An arginine sits in a loop near the N-terminus of the target, a HigB family toxin of a type II toxin-antitoxin system from Cyanophyceae. It links a strand bearing hydrophobic side chains to a short, polar helix. The binder is a helical miniprotein of 92 residues. All structures and effects on binding described here come from computation rather than experiment.

Target: MELIRKAQLRNDASKYGDTKRVVEEWISIVKDADWNDITKVRKTYPSADYVKGKTVFNIKGNSYRLITIIDYSLKLVVYETFLTHADYDKYQF

Starting binder: SSDEEKYYRELVEDNNEAFEKIMKKLEKMKPVSPRSNFILKRLIRIFKYDVKRMKKVAKKGGDEKAEKAVEKLEKKIEELEEILKRREAAAQ

A model of the two together, with the target as the first chain:
Amino acid sequence: MELIRKAQLRNDASKYGDTKRVVEEWISIVKDADWNDITKVRKTYPSADYVKGKTVFNIKGNSYRLITIIDYSLKLVVYETFLTHADYDKYQF
Amino acid sequence: SSDEEKYYRELVEDNNEAFEKIMKKLEKMKPVSPRSNFILKRLIRIFKYDVKRMKKVAKKGGDEKAEKAVEKLEKKIEELEEILKRREAAAQ
């Protein structure tokens, strides 16, 4: 997949001291992935969720949510926001 | 600061790479599907927000190279927006 806004993801996640390695791993996995639907995403990340047109990844267990929009025909993953679990509970899609 | 300058340079590089990749994909996809058009329009709004921030940082730092790079990126985003408008009109 082509991952869009990697620099913004790294910057947003860097506010938390425990995210660097797991975010870089996520970036690497996405760049090597060839996802054609949510089923293929869930084979890579079983806890990935599809909510109101967005694909949500759990990062470092349930500690963080990484929110994206995926275009499967263009093979694009667009990073949107990185949230704590608490902030995700208040997030409006 | 040097950390802020490093971040905005990474952001400019990242957005330029993304733009080139998207343009290559659009050359292969003619016409653009309604779903892809919706996602690309959202991405254009995000890129415009990123450019606005990058302009502020580059101007504050007095970095003429960075200011020119950001202006070039802004023109690319406007070009993509015009391409999508023309393709959306042609698909009716």

Substitutions are always in the binder. Each design is compared with the reference, the best design so far, which begins as the starting binder.

What do I22V and F38W do together? I22, in helix 1, rests on target L76; F38, in helix 2, has no steady partner.

Result: Predicted affinity decreases. V22 still reaches target L76 and W38 grazes target G53, but binder L43 loses target I4 and helix 1 sheds contacts. The pair may shift how the helices sit.

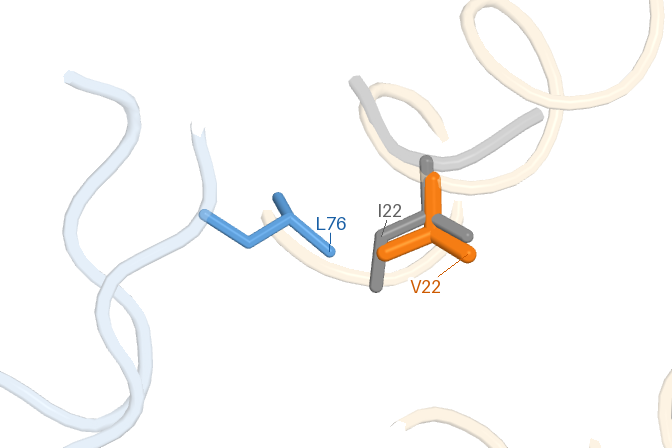
I22V beside target L76, with the old side chain gray, the new one orange and target residues blue. Only one of the repeated predictions is pictured each time, with dashes for its possible hydrogen bonds; the text follows the consensus of the predictions, so the two can differ.

How does a design with E10T, L40D and D50A fare? E10 grazes target A7, L40 lies against target L74, and D50 forms a salt bridge with target R5.

Result: It comes out far behind in the prediction, with no reliable binding position. Placing a charge against leucine and removing a salt bridge are both plausible causes.

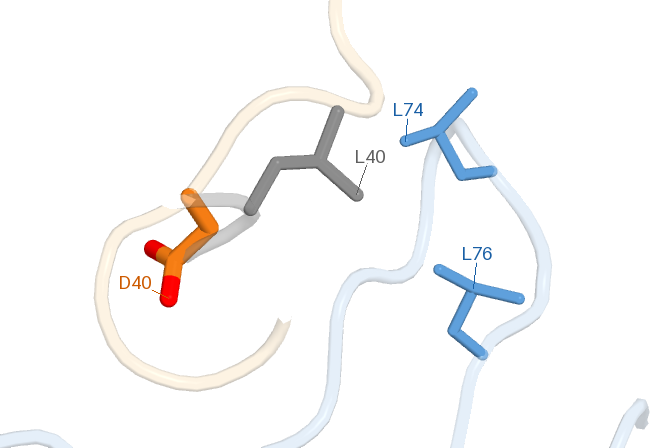
L40D overlaid on the reference pose, near target L74 and L76.

What follows from L11A, K21I, L43K and F47Y? L11 touches target A7, K21 touches target E2, and both L43 and F47 cover target I4.

Result: Predicted affinity decreases sharply, and the binder cannot be placed with confidence. Lysine and a tyrosine hydroxyl probably suit the hydrophobic patch around target I4 poorly.

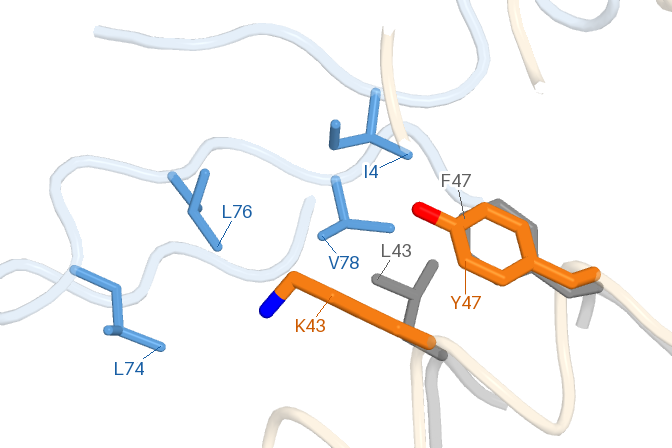
L43K and F47Y with target I4, L74, L76 and V78.

What about E10Y, L43D and R53L? E10 skims target A7, L43 meets target I4, and R53 hydrogen-bonds to target Q8 near the like-charged target R5.

Result: This design falls far behind in the prediction, its placement uncertain. As with lysine, the cost of burying a charge at position 43 is a likely contributor.

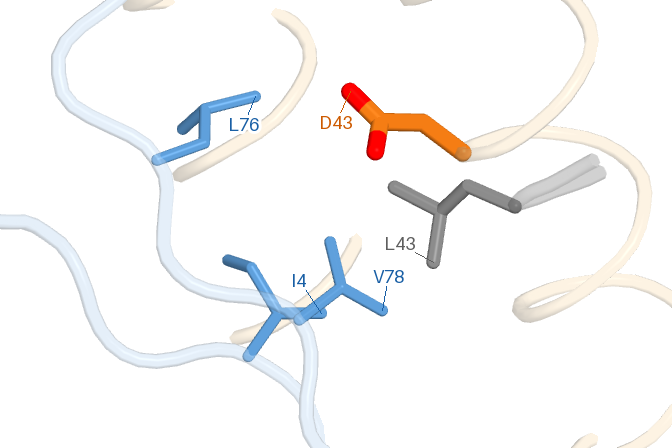
L43D overlaid on the reference pose, near target I4, L76 and V78.

How do L11Y, E17D, R35V and D50H compare? L11 touches target A7, E17 pairs with target K6, R35 hydrogen-bonds to the backbone of target I70, and D50 pairs with target R5.

Result: Predicted affinity decreases greatly. Y11 keeps target A7, but D17 lies near the like-charged target E2, V35 merely brushes target D71, and H50 offers target R5 only a hydrogen bond. The lost charge pairing and backbone bond probably add up.

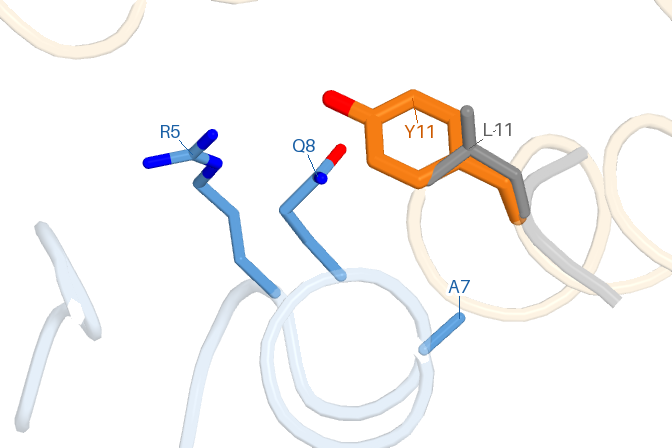
L11Y with target R5, A7 and Q8.

Where do N15D, K21L, M29E and R53N lead? N15 has no steady partner, K21 touches target E2, loop residue M29 covers target S73 and L74, and R53 bonds to target Q8.

Result: The design comes out behind in the prediction. D15 gains a salt bridge to target R5 and L21 stays against target E2, but E29 trades packing for a hydrogen bond to target S73, and N53 disengages. These losses may outweigh the new bridge.

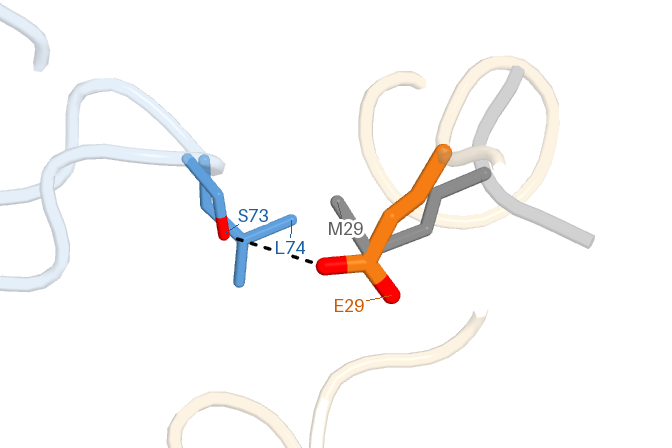
M29E with target S73 and L74.

What happens with L11I, L40V, R42I and R53I? L11 meets target A7, L40 meets target L74, R42 touches target I69 and pairs with target E80, and R53 bonds to target Q8.

Result: Predicted affinity decreases. I11 spreads across target A7, Q8 and N11, whereas I42 keeps only target I69, and V40 and I53 lose contact. The shorter side chains apparently leave helix 2 less engaged.

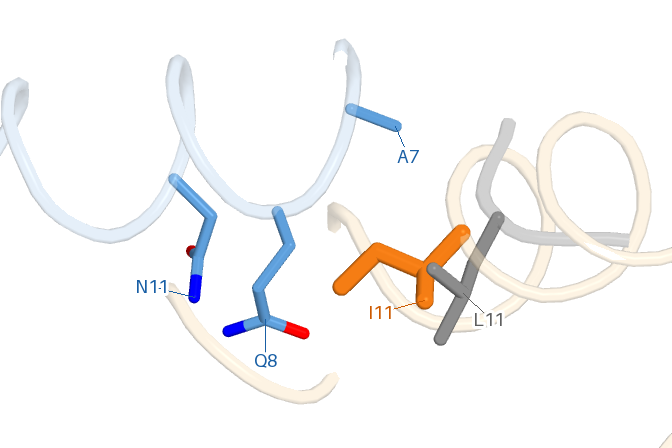
L11I with target A7, Q8 and N11.

What is the effect of N15D and I46L? N15 lacks a steady contact, and I46 leans on target R5.

Result: Predicted affinity increases, and both substitutions enter the reference. D15 touches target I4, hydrogen-bonds to the backbone of target R5 and forms a salt bridge with target K6. L46 stays against target R5, while binder D14 now pairs with target R10. A carboxylate seems well matched to this basic stretch, although its contribution is not separated from the leucine's.

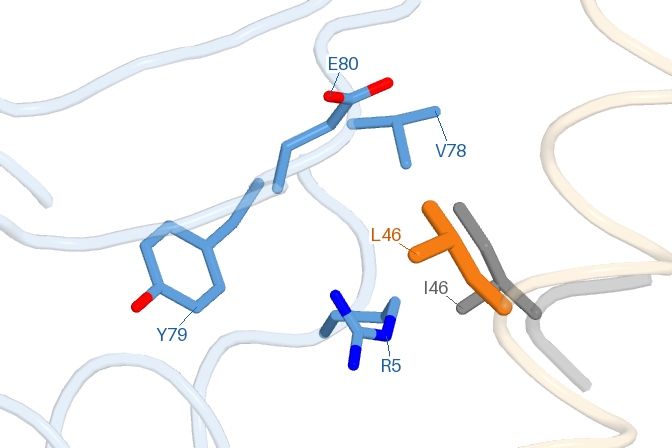
I46L with target R5, V78, Y79 and E80.

How do F19L, S36W, R42K and F47V perform? F19 grazes target I4, S36 grazes target D71, R42 contacts target I69 and E80, and F47 covers target I4 and R5.

Result: Predicted affinity decreases steeply. W36 engages target D71, S73 and L74, and K42 preserves the arginine's contacts, but L19 and V47 lose touch and binder D14 parts from target R10. Valine is probably too small to replace the ring at 47.

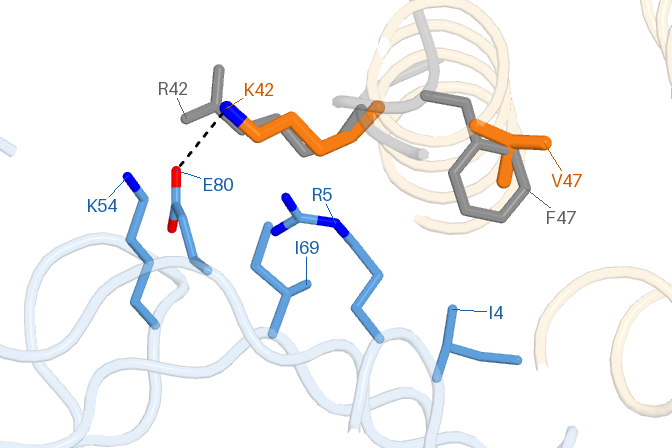
R42K and F47V with target I4, R5, K54, I69 and E80.

What do K21E, I22L, K25Y and F38L change? K21 pairs with target E2, I22 touches target E2, L74 and L76, K25 bonds to the backbone of target L74, and F38 rests on target I69.

Result: The prediction puts this design far behind. L22 keeps both leucines, but E21 faces target E2 with the same charge, Y25 lies on target L74 and K75 without the hydrogen bond, and L38 loses contact. Repulsion at 21 is a likely contributor.

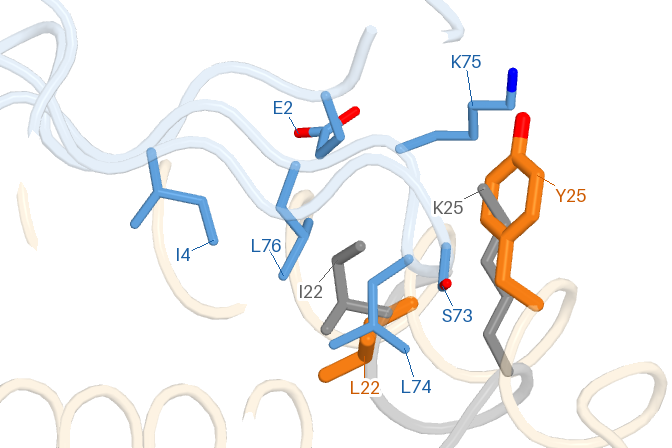
I22L and K25Y with target E2, I4, S73, L74, K75 and L76.

What comes of L11F, F19Y and L43K? L11 now touches target Q8, F19 skims target I4, and L43 lightly meets target I4, R5 and V78.

Result: A large decrease in predicted affinity follows, with no dependable docking position. Every design with a charge at 43 behaves this way, suggesting that even a light contact can occupy a spot that needs to stay nonpolar.

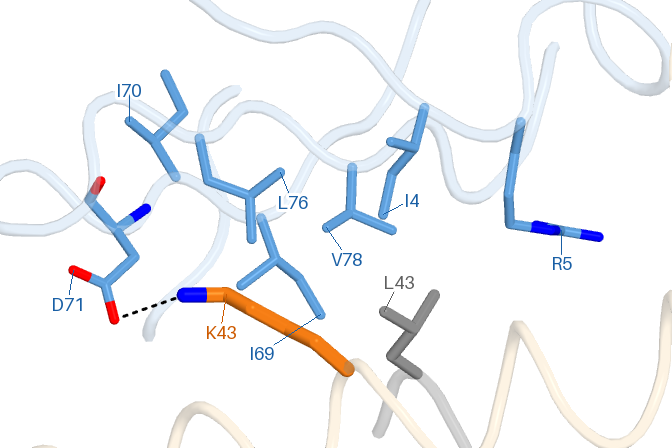
L43K with target I4, R5, I69, L76 and V78.

How do I22L and R42V measure up? I22 contacts target E2, L74 and L76; R42 touches target I69 and pairs with target E80, close to the like-charged target K54.

Result: Predicted affinity is essentially unchanged, and the reference stays. L22 keeps both leucines, V42 keeps target I69, and binder I39 and L43 settle against target V78. The salt bridge appears dispensable, perhaps because losing it also relieves repulsion.

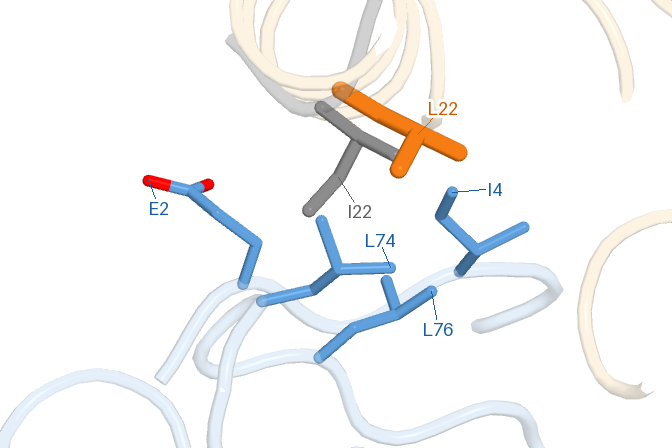
I22L with target E2, I4, L74 and L76.

What about F38W, K56A and E64K? F38 lies against target I69, while K56 in helix 2 and E64 in helix 3 have no steady target contact.

Result: This design comes out ahead in the prediction and becomes the reference. W38 spans target G53 and I69; A56 and K64 remain unengaged. The larger ring plausibly covers surface left open by glycine, though the other substitutions may act indirectly. Since F38W earlier accompanied a decrease, context seems to matter.

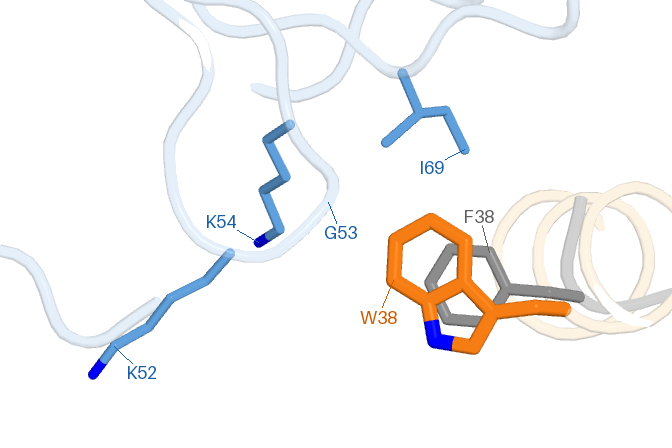
F38W with target K52, G53, K54 and I69.

Where do R42K and L46F leave the binder? R42 touches target I69 near target K54, and L46 fits against target R5 and E80.

Result: It slips behind in the prediction. K42 forms a salt bridge with target E80, but F46 retains only target R5. Binder D14 loses target R10 and D15 loses target I4, so the bulkier ring may displace the binder.

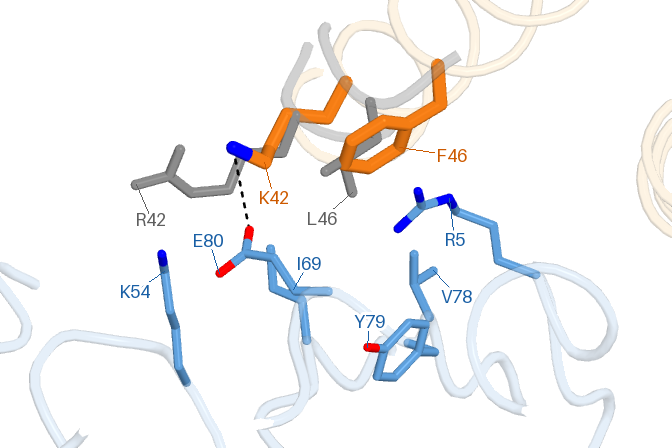
L46F and R42K with target R5, K54, I69, V78, Y79 and E80.

How do E5L, K21L and R35F fare? E5 has no steady partner, K21 pairs with target E2, and R35 hydrogen-bonds to the backbone of target G53 and I70.

Result: Predicted affinity decreases markedly. L5 stays unengaged, L21 touches target E2 without a salt bridge, and F35 lies on target I70 and D71. Nonpolar contact seems a poor substitute for these polar bonds.

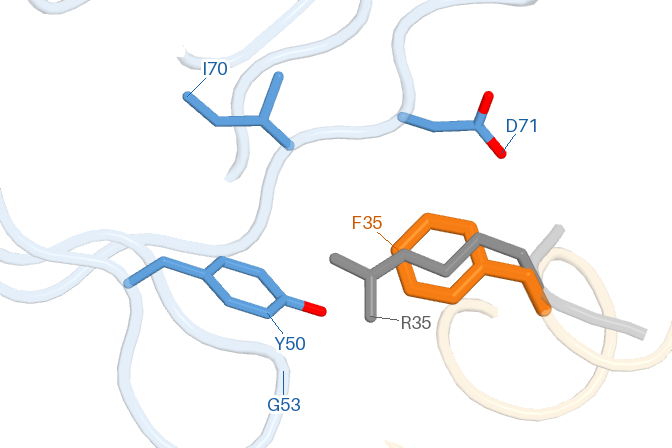
R35F with target Y50, G53, I70 and D71.

What do K25M and L46F do? K25 touches target L74 and bonds to its backbone, and L46 meets target R5 and E80.

Result: Predicted affinity decreases. M25 touches target E2, L74 and L76 but cannot make the hydrogen bond. F46 again loses target E80, with the same losses at binder D14 and D15, adding to the suspicion that it fits poorly.

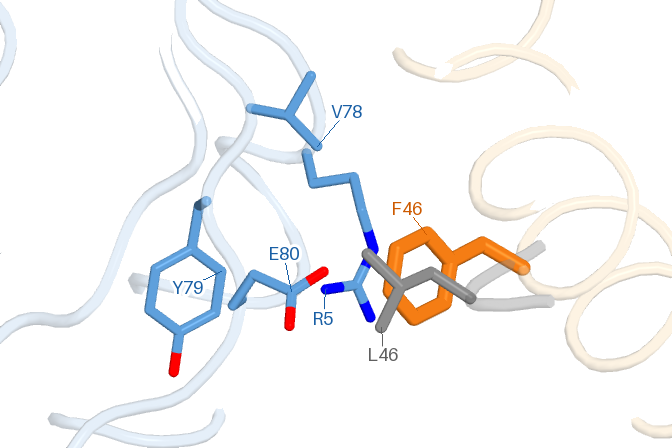
L46F with target R5, V78, Y79 and E80.

What follows from K25W, S36N and R53L? K25 bonds to the backbone of target L74, S36 brushes target D71 and L74, and R53 grazes target D12.

Result: The design lands far behind in the prediction. W25 covers target E2, L74 and L76, while N36 and L53 only skim target D71 and Q8, respectively. Each replacement of K25 loses the backbone bond, and extra packing does not appear to compensate.

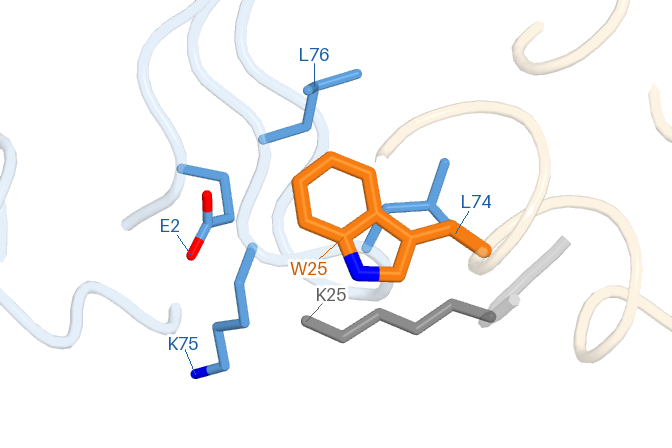
K25W with target E2, L74, K75 and L76.

How do E10D, L11I, I22V and R86A compare? E10 grazes target A7, L11 touches target Q8, I22 meets target E2, L74 and L76, and R86 in helix 3 has no steady partner.

Result: Predicted affinity increases, and the reference adopts all four. D10 and I11 keep the same partners, V22 gives up target L74, and A86 remains unengaged. The contacts do not explain the gain, and both L11I and I22V appeared earlier in designs that fell behind.

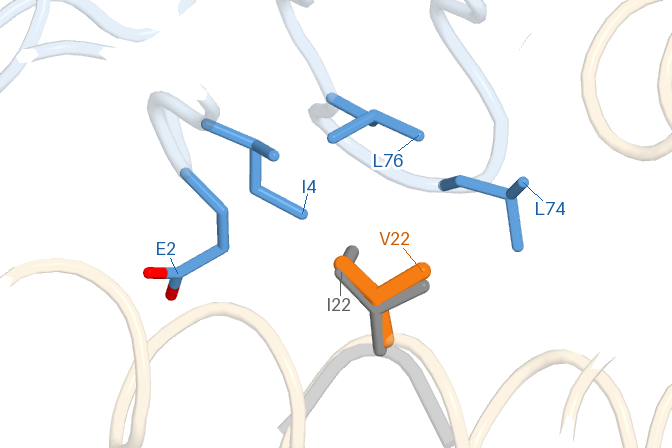
I22V with target E2, I4, L74 and L76.

What is the effect of Y7A and M29E? Y7 lies across target A7 and N11, and M29 rests on target L74.

Result: This design comes out behind in the prediction. The new alanine touches only target N11, E29 just skims target S73 and L74, and binder D50 loses target Q8. Reduced packing at both ends of the interface is a likely reason.

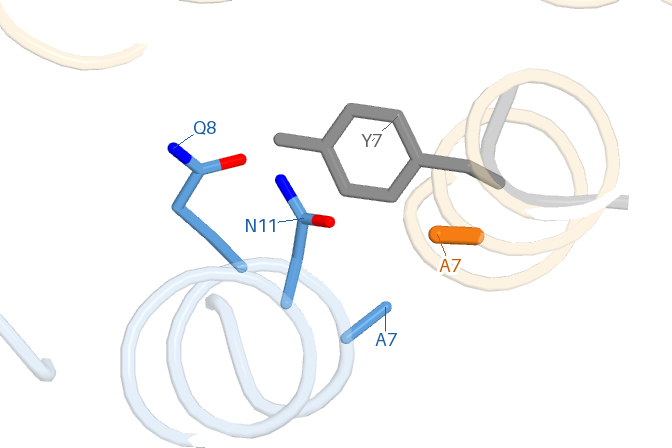
Y7A with target A7, Q8 and N11.

The best design carries E10D, L11I, N15D, I22V, F38W, I46L, K56A, E64K and R86A. It comes out far ahead of the starting binder in the prediction, with a confidently modelled interface.

Final binder: SSDEEKYYRDIVEDDNEAFEKVMKKLEKMKPVSPRSNWILKRLIRLFKYDVKRMKAVAKKGGDKKAEKAVEKLEKKIEELEEILKAREAAAQ

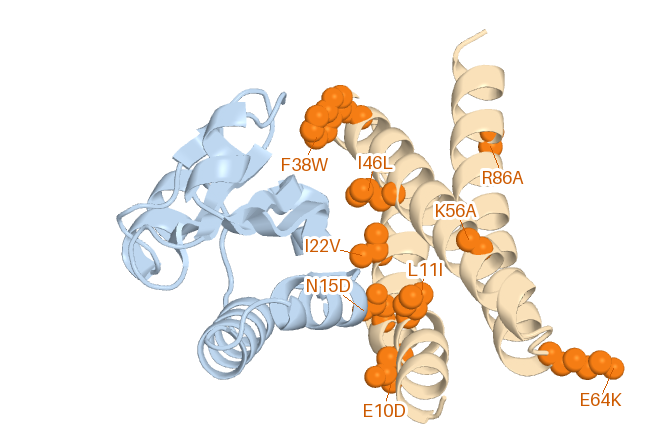
The whole final complex, with the target pale blue, the binder pale orange and side chains that differ from the start as orange spheres.

Because substitutions came in groups, preferences at single positions are inferences. The predictions favor acidic binder residues along the target's basic stretch: D14 for target R10, D15 for target K6 and D50 for target R5. They also favor K21 opposite target E2, with K25 and R35 donating hydrogen bonds to the target backbone.

The nonpolar surface around target I4, I69, L74, L76 and V78 is best served by hydrophobic side chains at binder positions 22, 29, 39, 43 and 47, with tryptophan at 38 beside target G53. Leucine at 46 suits target R5 and E80, and Y7 and I11 cover the target's short helix. Position 42 appears more tolerant.

The predictions argue against charges at binder positions 40 and 43, glutamate at 21 or 29, phenylalanine at 46, small side chains at 7 or 47, and trading the polar bonds at 21, 25 and 35 for hydrophobic bulk.